The target was a phage tail lysozyme domain-containing protein from Hyphomicrobiales.

Target sequence: MKLTTLGIFAAAIFLAGCSATDASGEKQKAYQIGAHKSGTVRFEKLSGYNSAQTRIANKITARFAAAGYGEPQQIAAVSVAIRESTLNPKAHNRGCNCYGLFQMNKSAGLGRGHSVSNLTKADYNISLILEEAERFPSFGAAKTVDQAINAFVRNVTRPANKPGVVKATIRTARKVEKSAD

Starting binder: DDEVEVLFALADIRQQIKSMSAEQLKEAMDEVKEALDSGKFSEDVRNVMELQLNRLNQAYKEKQ

The predicted pose of the binder on its target:
Amino acid sequence: MKLTTLGIFAAAIFLAGCSATDASGEKQKAYQIGAHKSGTVRFEKLSGYNSAQTRIANKITARFAAAGYGEPQQIAAVSVAIRESTLNPKAHNRGCNCYGLFQMNKSAGLGRGHSVSNLTKADYNISLILEEAERFPSFGAAKTVDQAINAFVRNVTRPANKPGVVKATIRTARKVEKSAD
Amino acid sequence: DDEVEVLFALADIRQQIKSMSAEQLKEAMDEVKEALDSGKFSEDVRNVMELQLNRLNQAYKEKQ
């Protein structure tokens, strides 16, 4: 009986939260799971990406939301992961010895002390980037997607070309925002 | 996909926990415990469940 495990979460939370629509659409979408007002971003389809990549994007937004992060941070994290790995948990850049969704540097960075096997697991890689992001209040304090990207790129992922990567990631975020439900 | 749906549910709990009644908190705790006991989820997802269960338990105690 696996249905009851998921049903209680939906019944307890979504029914209470979906009553406030400003138009006469309330009877149409009273139970919509994807139409959250809670600030948890969800993608039905991430435009330009396949279903596996959309699934990874949804894992990222849900994980950041579960850690207490708002929409700017969730969109920023997805946009950075697109930039770093194209949402491929198995991504490997031999040029820097970097692995996974957020390209953890195994030689000199966040990947030190972690196996390649673990760094190429989506959930493990997300756990590591969340742990690092918590160290920087400027990321959590960001009020816009652009501010969140700036903080994340400069403090958490720290690429060699920070200004260029910030600009490129913001361009990615504009497309990601259009795919958000 | 059960794992993605569980993660969204855990995120929603995180954001609405202060508005939940003691009965809703107890119900959510029981469901999270059932999910943990199922053995269906990766270690990292189970860690998220455990963190959320701790938050639910603390909120429940505060309403006693």
């Amino acid at each position: 009986m696996k249905l009851t495990t998921l049903g209680i979460f939906a019944a307890a939370i979504f029914l209470a939260g979906c009553s406030a629509t400003d138009a006469s659409g309330e009877k149409q979408k009273a139970y919509q799971i994807g139409a959250h007002k809670s600030g948890t971003v969800r993608f039905e389809k991430l435009s330009g990406y396949n279903s596996a990549q959309t699934r990874i994007a949804n894992k990222i937004t849900a994980r950041f939301a579960a850690a207490g992060y708002g929409e700017p941070q969730q969109i920023a994290a997805v946009s950075v992961a697109i930039r770093e790995s194209t949402l491929n948990p198995k991504a490997h850049n031999r040029g820097c010895n970097c692995y996974g969704l957020f390209q953890m540097n195994k030689s000199a960075g966040l990947g030190r002390g972690h196996s390649v096997s673990n760094l190429t697991k989506a959930d493990y890689n997300i756990s590591l980037i969340l742990e690092e992001a918590e160290r920087f209040p400027s990321f959590g304090a960001a009020k816009t997607v652009d501010q969140a990207i700036n903080a994340f790129v400069r403090n958490v992922t720290r690429p060699a070309n920070k200004p260029g990567v910030v600009k490129a990631t913001i361009r990615t975020a504009r497309k990601v925002e259009k795919s958000a439900d | 996909d059960d794992e993605v749906e569980v993660l969204f549910a855990l995120a929603d709990i995180r954001q609405q926990i202060k508005s939940m009644s003691a009965e809703q908190l107890k119900e959510a705790m029981d469901e999270v415990k059932e999910a943990l006991d199922s053995g269906k989820f990766s270690e990292d997802v189970r860690n998220v469940m455990e963190l959320q269960l701790n938050r639910l338990n603390q909120a429940y105690k505060e309403k006693q």

All structures and changes in binding described here were predicted, not measured.

## Round 1: D2E and R14Q

Both substitutions were in the binder's first helix. D2 had no stable partner, while R14 lay against target A66 and G68 and hydrogen-bonded to the A66 backbone. The pair was expected to improve binding and gave the new working design.

E2 reached target L6. Q14 stayed against A66, and the binder's own R55 took up a hydrogen bond to that backbone, which may have compensated for the arginine's removal. Neither substitution could be credited alone.

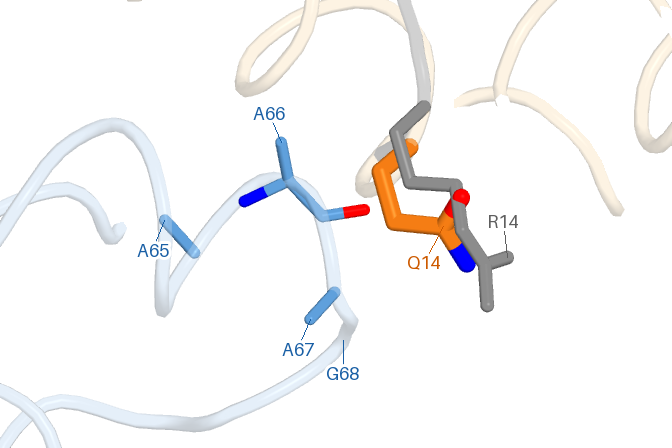
R14Q near target A66 and G68, with the old side chain gray, the new one orange and target residues blue. These views use one predicted model apiece and draw its polar contacts as dashes; the description keeps to bonds found in a majority of the models.

## Round 2: L7A and I13N

Binder L7 had rested against K59 and R63 on a target helix, and binder I13 against target F9 and I13. These substitutions were expected to lower affinity sharply.

No reliable bound arrangement emerged. Shrinking one hydrophobic side chain and making another polar probably removed too much nonpolar contact.

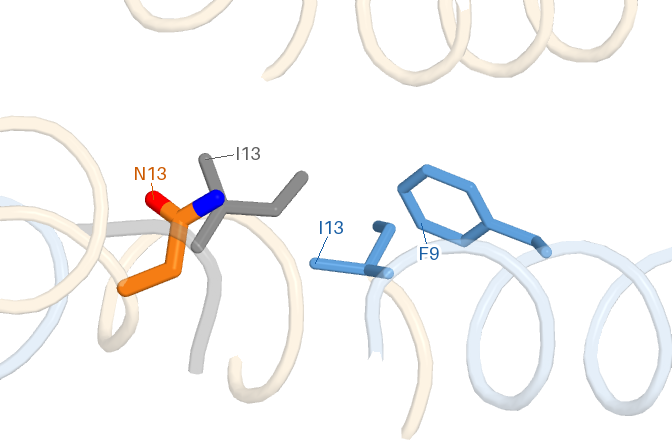
I13N overlaid on the earlier pose, beside target F9 and I13.

## Round 3: D1W and D12Y

The binder's N-terminal D1 had formed a salt bridge with target R55, while D12, in the first helix, only grazed S38 and T40. With both made aromatic, predicted binding was much poorer.

W1 hardly reached R55, and Y12 met target G34 and S38. The binder moved, and its second helix lost contact with target F9. The missing salt bridge, the added bulk or both may have been responsible.

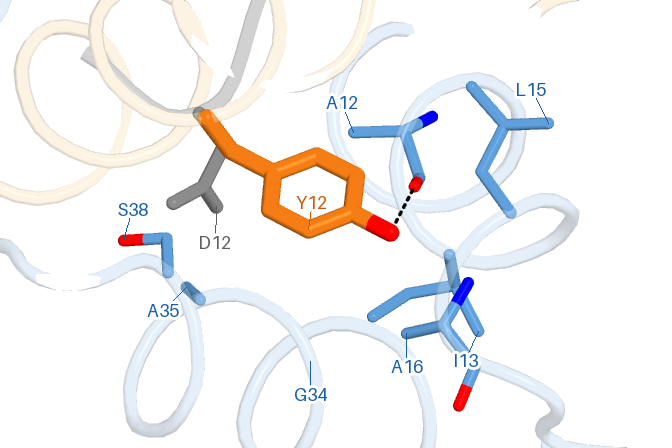
D12Y beside target G34, A35 and S38.

## Round 4: E3W and A11I

In the first helix, binder E3 had paired with target K59, though close to the like-charged D123. Binder A11 sat against T40, A62, A65 and A66. The substitutions were expected to weaken binding greatly.

The binder could not be placed with confidence. Tryptophan could not replace the salt bridge, and branched isoleucine may have been too bulky for alanine's snug site.

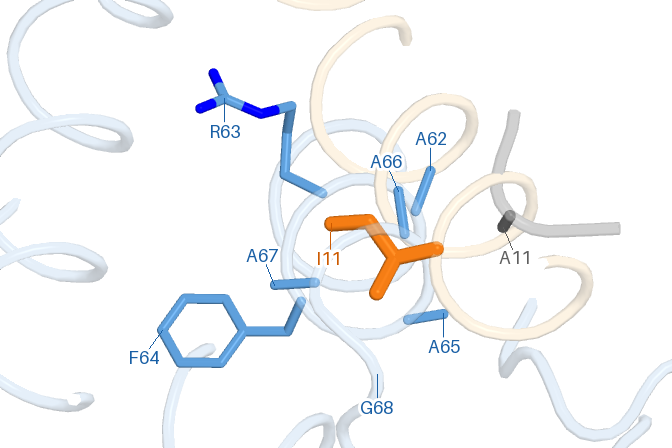
A11I overlaid on the earlier pose, near target A62, A65 and A66.

## Round 5: F8M and L10I

Binder F8 had nestled between target loop residues T40 and R42 and helix residues N58 and A62. Nearby L10 only brushed A66. This pair was expected to reduce affinity substantially.

M8 and I10 kept the same partners, so the contacts did not explain the loss. Flexible methionine may have filled the site less well than a flat ring, or isoleucine may have suited the helix less than leucine.

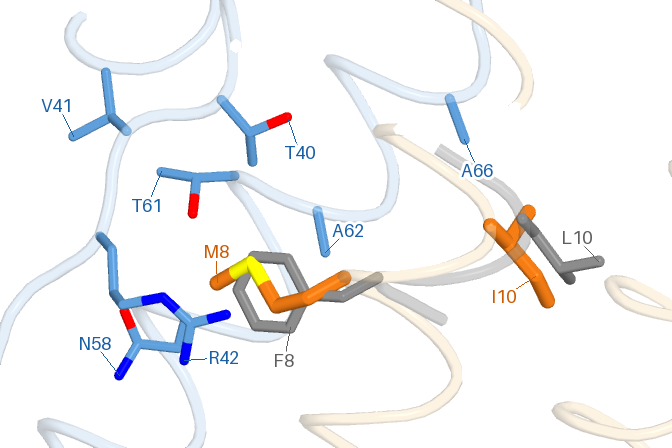
F8M and L10I among target T40, R42, N58, A62 and A66.

## Round 6: L7Q and F8L

Binder L7 had lain along target K59 and R63, with F8 beside it against T40, R42, N58 and A62. After these changes, binding was likely to be far poorer.

No dependable placement was found. A polar residue at 7 and a smaller, nonaromatic one at 8 plausibly eroded the hydrophobic center of the interface.

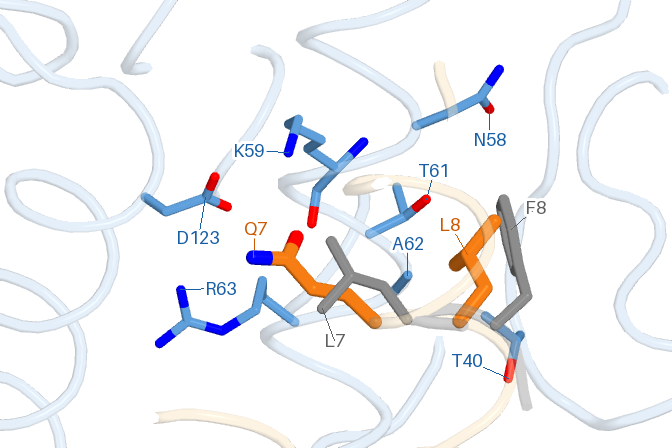
L7Q and F8L overlaid on the earlier pose, near target T40, N58, K59, A62 and R63.

## Round 7: D1W and A11M

Binder D1 had been paired with target R55, and A11 tucked against T40, A62, A65 and A66. The combination was expected to weaken binding severely.

The modelled complex was too uncertain to interpret. Crowding at 11 would fit round 4, but D1W had also accompanied a large predicted loss in round 3, so either could have been the cause.

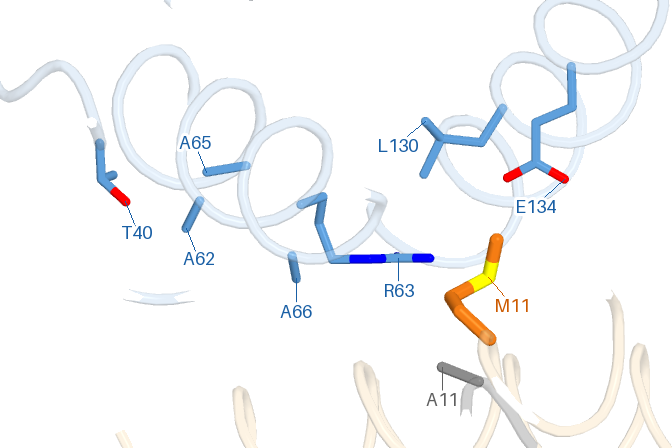
A11M near target T40, A62, A65 and A66.

## Round 8: F8V and E31D

Binder F8 had occupied its site between target loop and helix. E31, in the binder's second helix, touched target I8, F9 and A12 and hydrogen-bonded to the F9 backbone. The substitutions were expected to lower affinity considerably.

V8 retained only R42, and in the repositioned binder L7 lost K59 and Q14 lost A66. D31 gained a salt bridge to target K29 and a hydrogen bond to target Y31, apparently too little to offset the disrupted first helix.

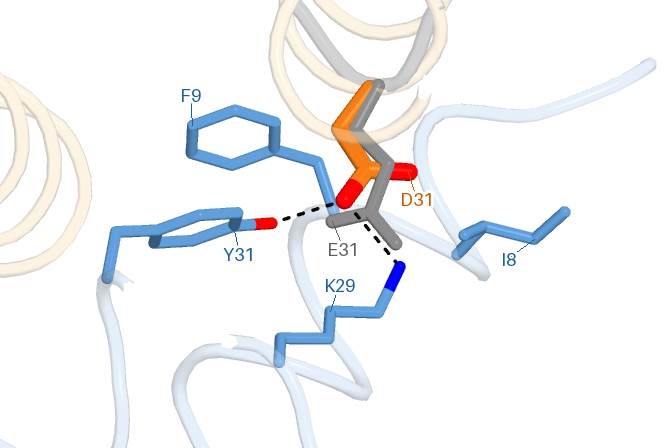
E31D near target I8, F9, K29 and Y31, with the old binder overlaid on the new pose.

## Round 9: E31Y and D44E

Binder E31 had contacted target I8, F9 and A12, while D44, in the third helix, met D123 and Y124. With these substitutions, binding was likely to be better, and both entered the working design.

The binder settled differently, with Y31 against target L6, and its A9 and V32 no longer touching F9. E44 kept its partners and added a hydrogen bond to S127. Glutamate's longer reach, tyrosine's fit against a hydrophobic residue, or both may have helped.

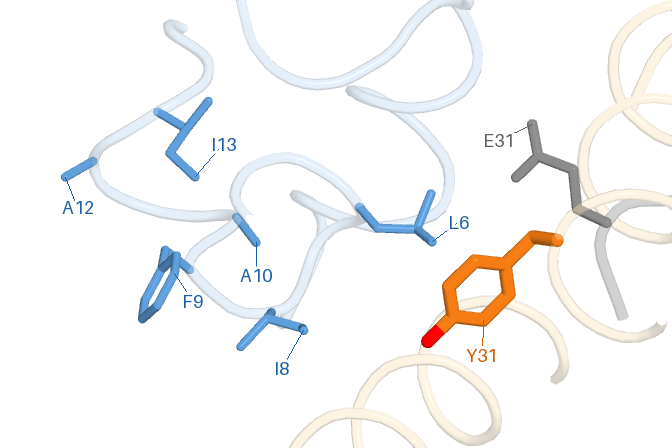
E31Y near target L6, I8, F9 and A12.

## Round 10: Q14N and Q16N

In the first helix, binder Q14 had touched target A66, and Q16 the loop residue H36. Shortening both was expected to weaken binding markedly.

The asparagines kept those partners and added hydrogen bonds to the A66 and K37 backbones, but the binder shifted and E44 lost contact with S127. The local contacts offered little explanation, although asparagine's low helix propensity may have mattered.

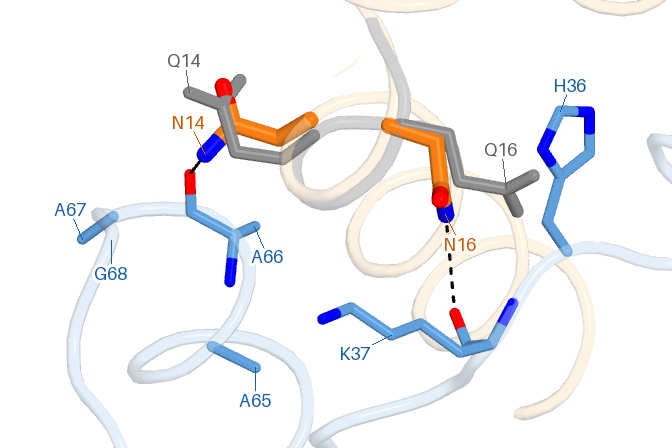
Q14N and Q16N near target H36, K37 and A66, with the old binder overlaid on the new pose.

## Round 11: A11G and D12E

Binder A11 had sat against target T40, A65 and A66, while D12 skimmed I33, H36 and T40. The pair was expected to leave affinity about intact and was not carried forward.

G11 made only faint contact, whereas E12 hydrogen-bonded to S38 and T40. As the binder moved, its Q15 traded a hydrogen bond to T40 for bonds to the A65 and Y69 backbones. Polar gains may have balanced the lost methyl group.

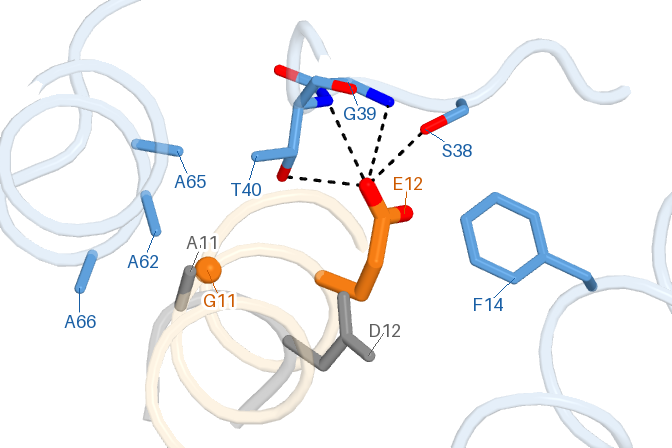
A11G and D12E near target S38, T40, A65 and A66.

## Round 12: F8Y and E27Q

Binder F8 had contacted target T40, R42, N58 and A62, and E27, in the second helix, grazed A30. With these replacements, predicted binding was much poorer.

Y8 kept its neighbors, added H36 and hydrogen-bonded to N58, while Q27 met I33. However, the binder was displaced, breaking the salt bridge from its E5 to R42 and the contact from L7 to K59. Accommodating the hydroxyl may have cost more than its hydrogen bond returned.

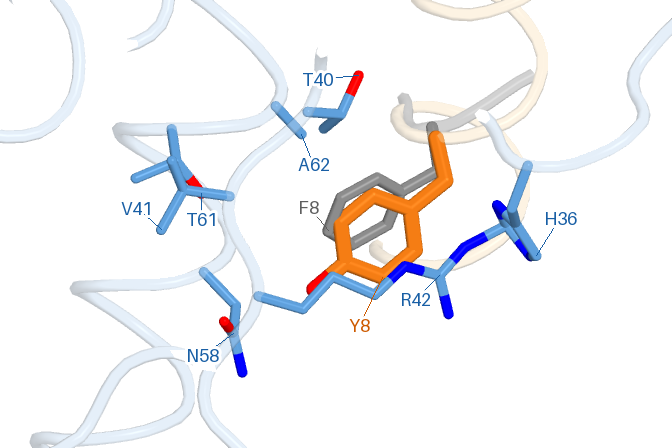
F8Y among target H36, T40, R42, N58 and A62.

## Round 13: E27D and V48F

Binder E27 had lightly touched target A30, and V48, in the third helix, leaned on R63. The substitutions were expected to weaken binding.

D27 had no lasting contact, while F48 reached A66 as well as R63. Binder E44 lost S127 and paired with K121 instead, suggesting that the larger ring had nudged the third helix out of position.

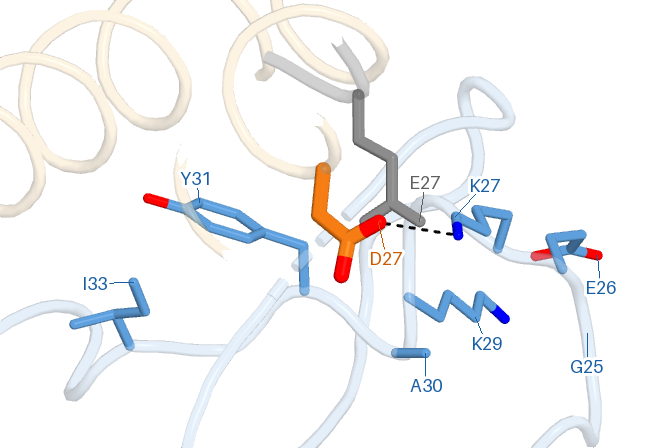
E27D near target K29, A30 and I33.

## Round 14: F8A and E23D

Binder F8 had bridged the target's T40 loop and N58 helix, whereas E23, in the second helix, had no regular partner. The pair was expected to lower affinity steeply.

A8 touched only T40, and the binder slid, costing its D1, E3 and V4 their contacts with target R55. Since D23 also stayed off the target, removal of the ring was the likelier cause.

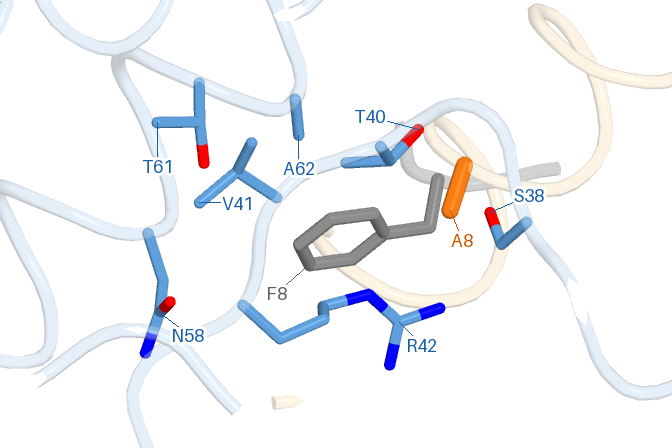
F8A near target T40, R42, N58 and A62.

## Round 15: E3Q and F8H

Binder E3 had formed salt bridges with target R55 and K59, close to the acidic D123, and F8 lay against T40, R42, N58 and A62. With both replaced, binding was likely to be far poorer.

Q3 hydrogen-bonded to D123 but gave up the salt bridges. H8 kept only R42 and A62, and binder E5 lost R42 as the complex rearranged. Relieving the repulsion evidently did not offset the lost charge pairing and the smaller, more polar ring.

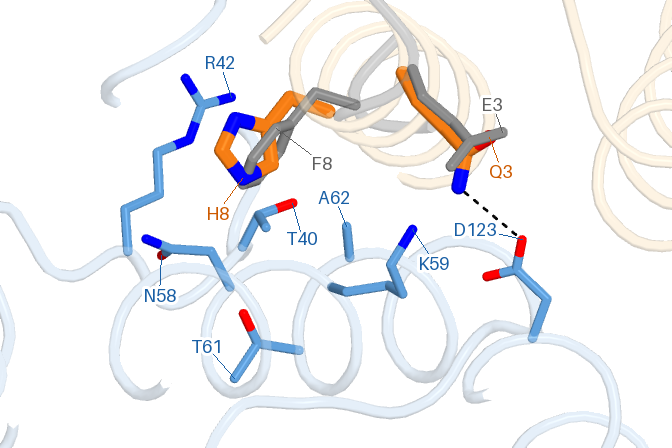
E3Q and F8H near target R42, K59, A62 and D123.

## Round 16: Y31F and E44Y

Binder Y31 had touched target L6, and E44 had met D123 and Y124 while hydrogen-bonding to S127. These substitutions were expected to weaken binding greatly.

The binder moved, with F31 now against target F9 and Q15 losing its hydrogen bond to T40. Y44 stayed against D123 and Y124 but lost S127. That bond may have mattered, though the hydroxyl removed at 31 could have too.

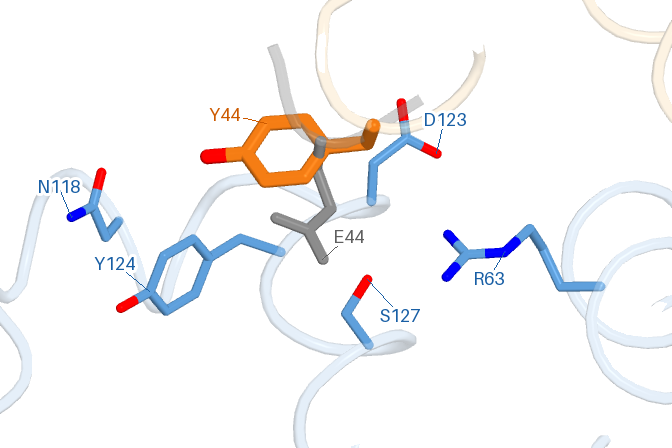
E44Y near target D123, Y124 and S127.

## Round 17: D12A and Q24N

Binder D12 had brushed target I33, H36 and T40, and Q24, in the second helix, had brushed I33. The pair was expected to leave affinity roughly unchanged and was not kept.

After some repositioning, A12 touched target Y31 and N24 had no steady partner. Both original side chains probably contributed little.

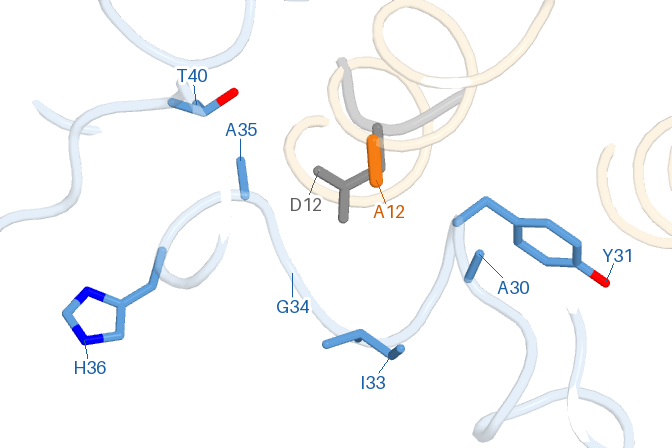
D12A near target Y31, I33, H36 and T40.

## The resulting design

The best design came from round 9 and carried D2E, R14Q, E31Y and D44E. It had a confidently modelled interface and was predicted to bind far better than the starting binder.

Final sequence: DEEVEVLFALADIQQQIKSMSAEQLKEAMDYVKEALDSGKFSEEVRNVMELQLNRLNQAYKEKQ

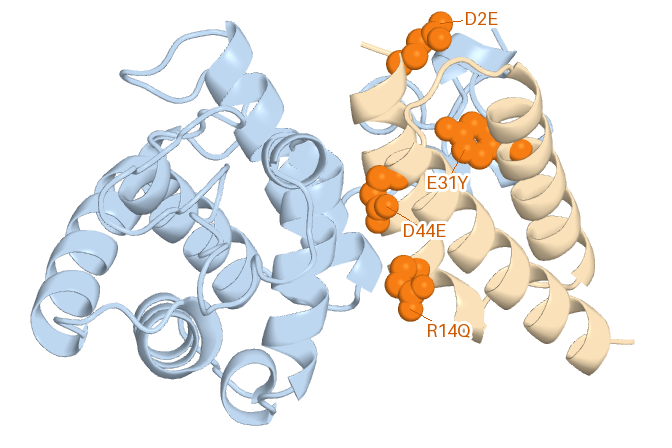
The final complex, with the target pale blue, the binder pale orange and side chains that differ from the start as orange spheres.

## What the predictions favored

Substitutions always came in pairs, so preferences at single positions were inferences. The clearest was for phenylalanine at binder position 8, between target T40, R42, N58 and A62. Every variant carrying M, L, V, Y, A or H there was predicted to bind far worse. Beside it, the predictions favored leucine at 7 against target K59 and R63, and a small residue at 11 against T40, A65 and A66.

Around this center, they favored acidic binder residues at 1, 3 and 5, facing target R55, K59 and R42, and glutamines at 14 and 16 against A66 and H36. On the other helices, they favored tyrosine at 31 near target L6, glutamate at 44 reaching S127, and compact valine at 48 against R63. Binder position 12 tolerated alanine or glutamate.

The predictions argued against replacing F8, shrinking L7 or making it polar, removing the N-terminal charges, and adding bulk at 11, 12 or 48. New hydrogen bonds were a poor guide when established contacts were lost elsewhere.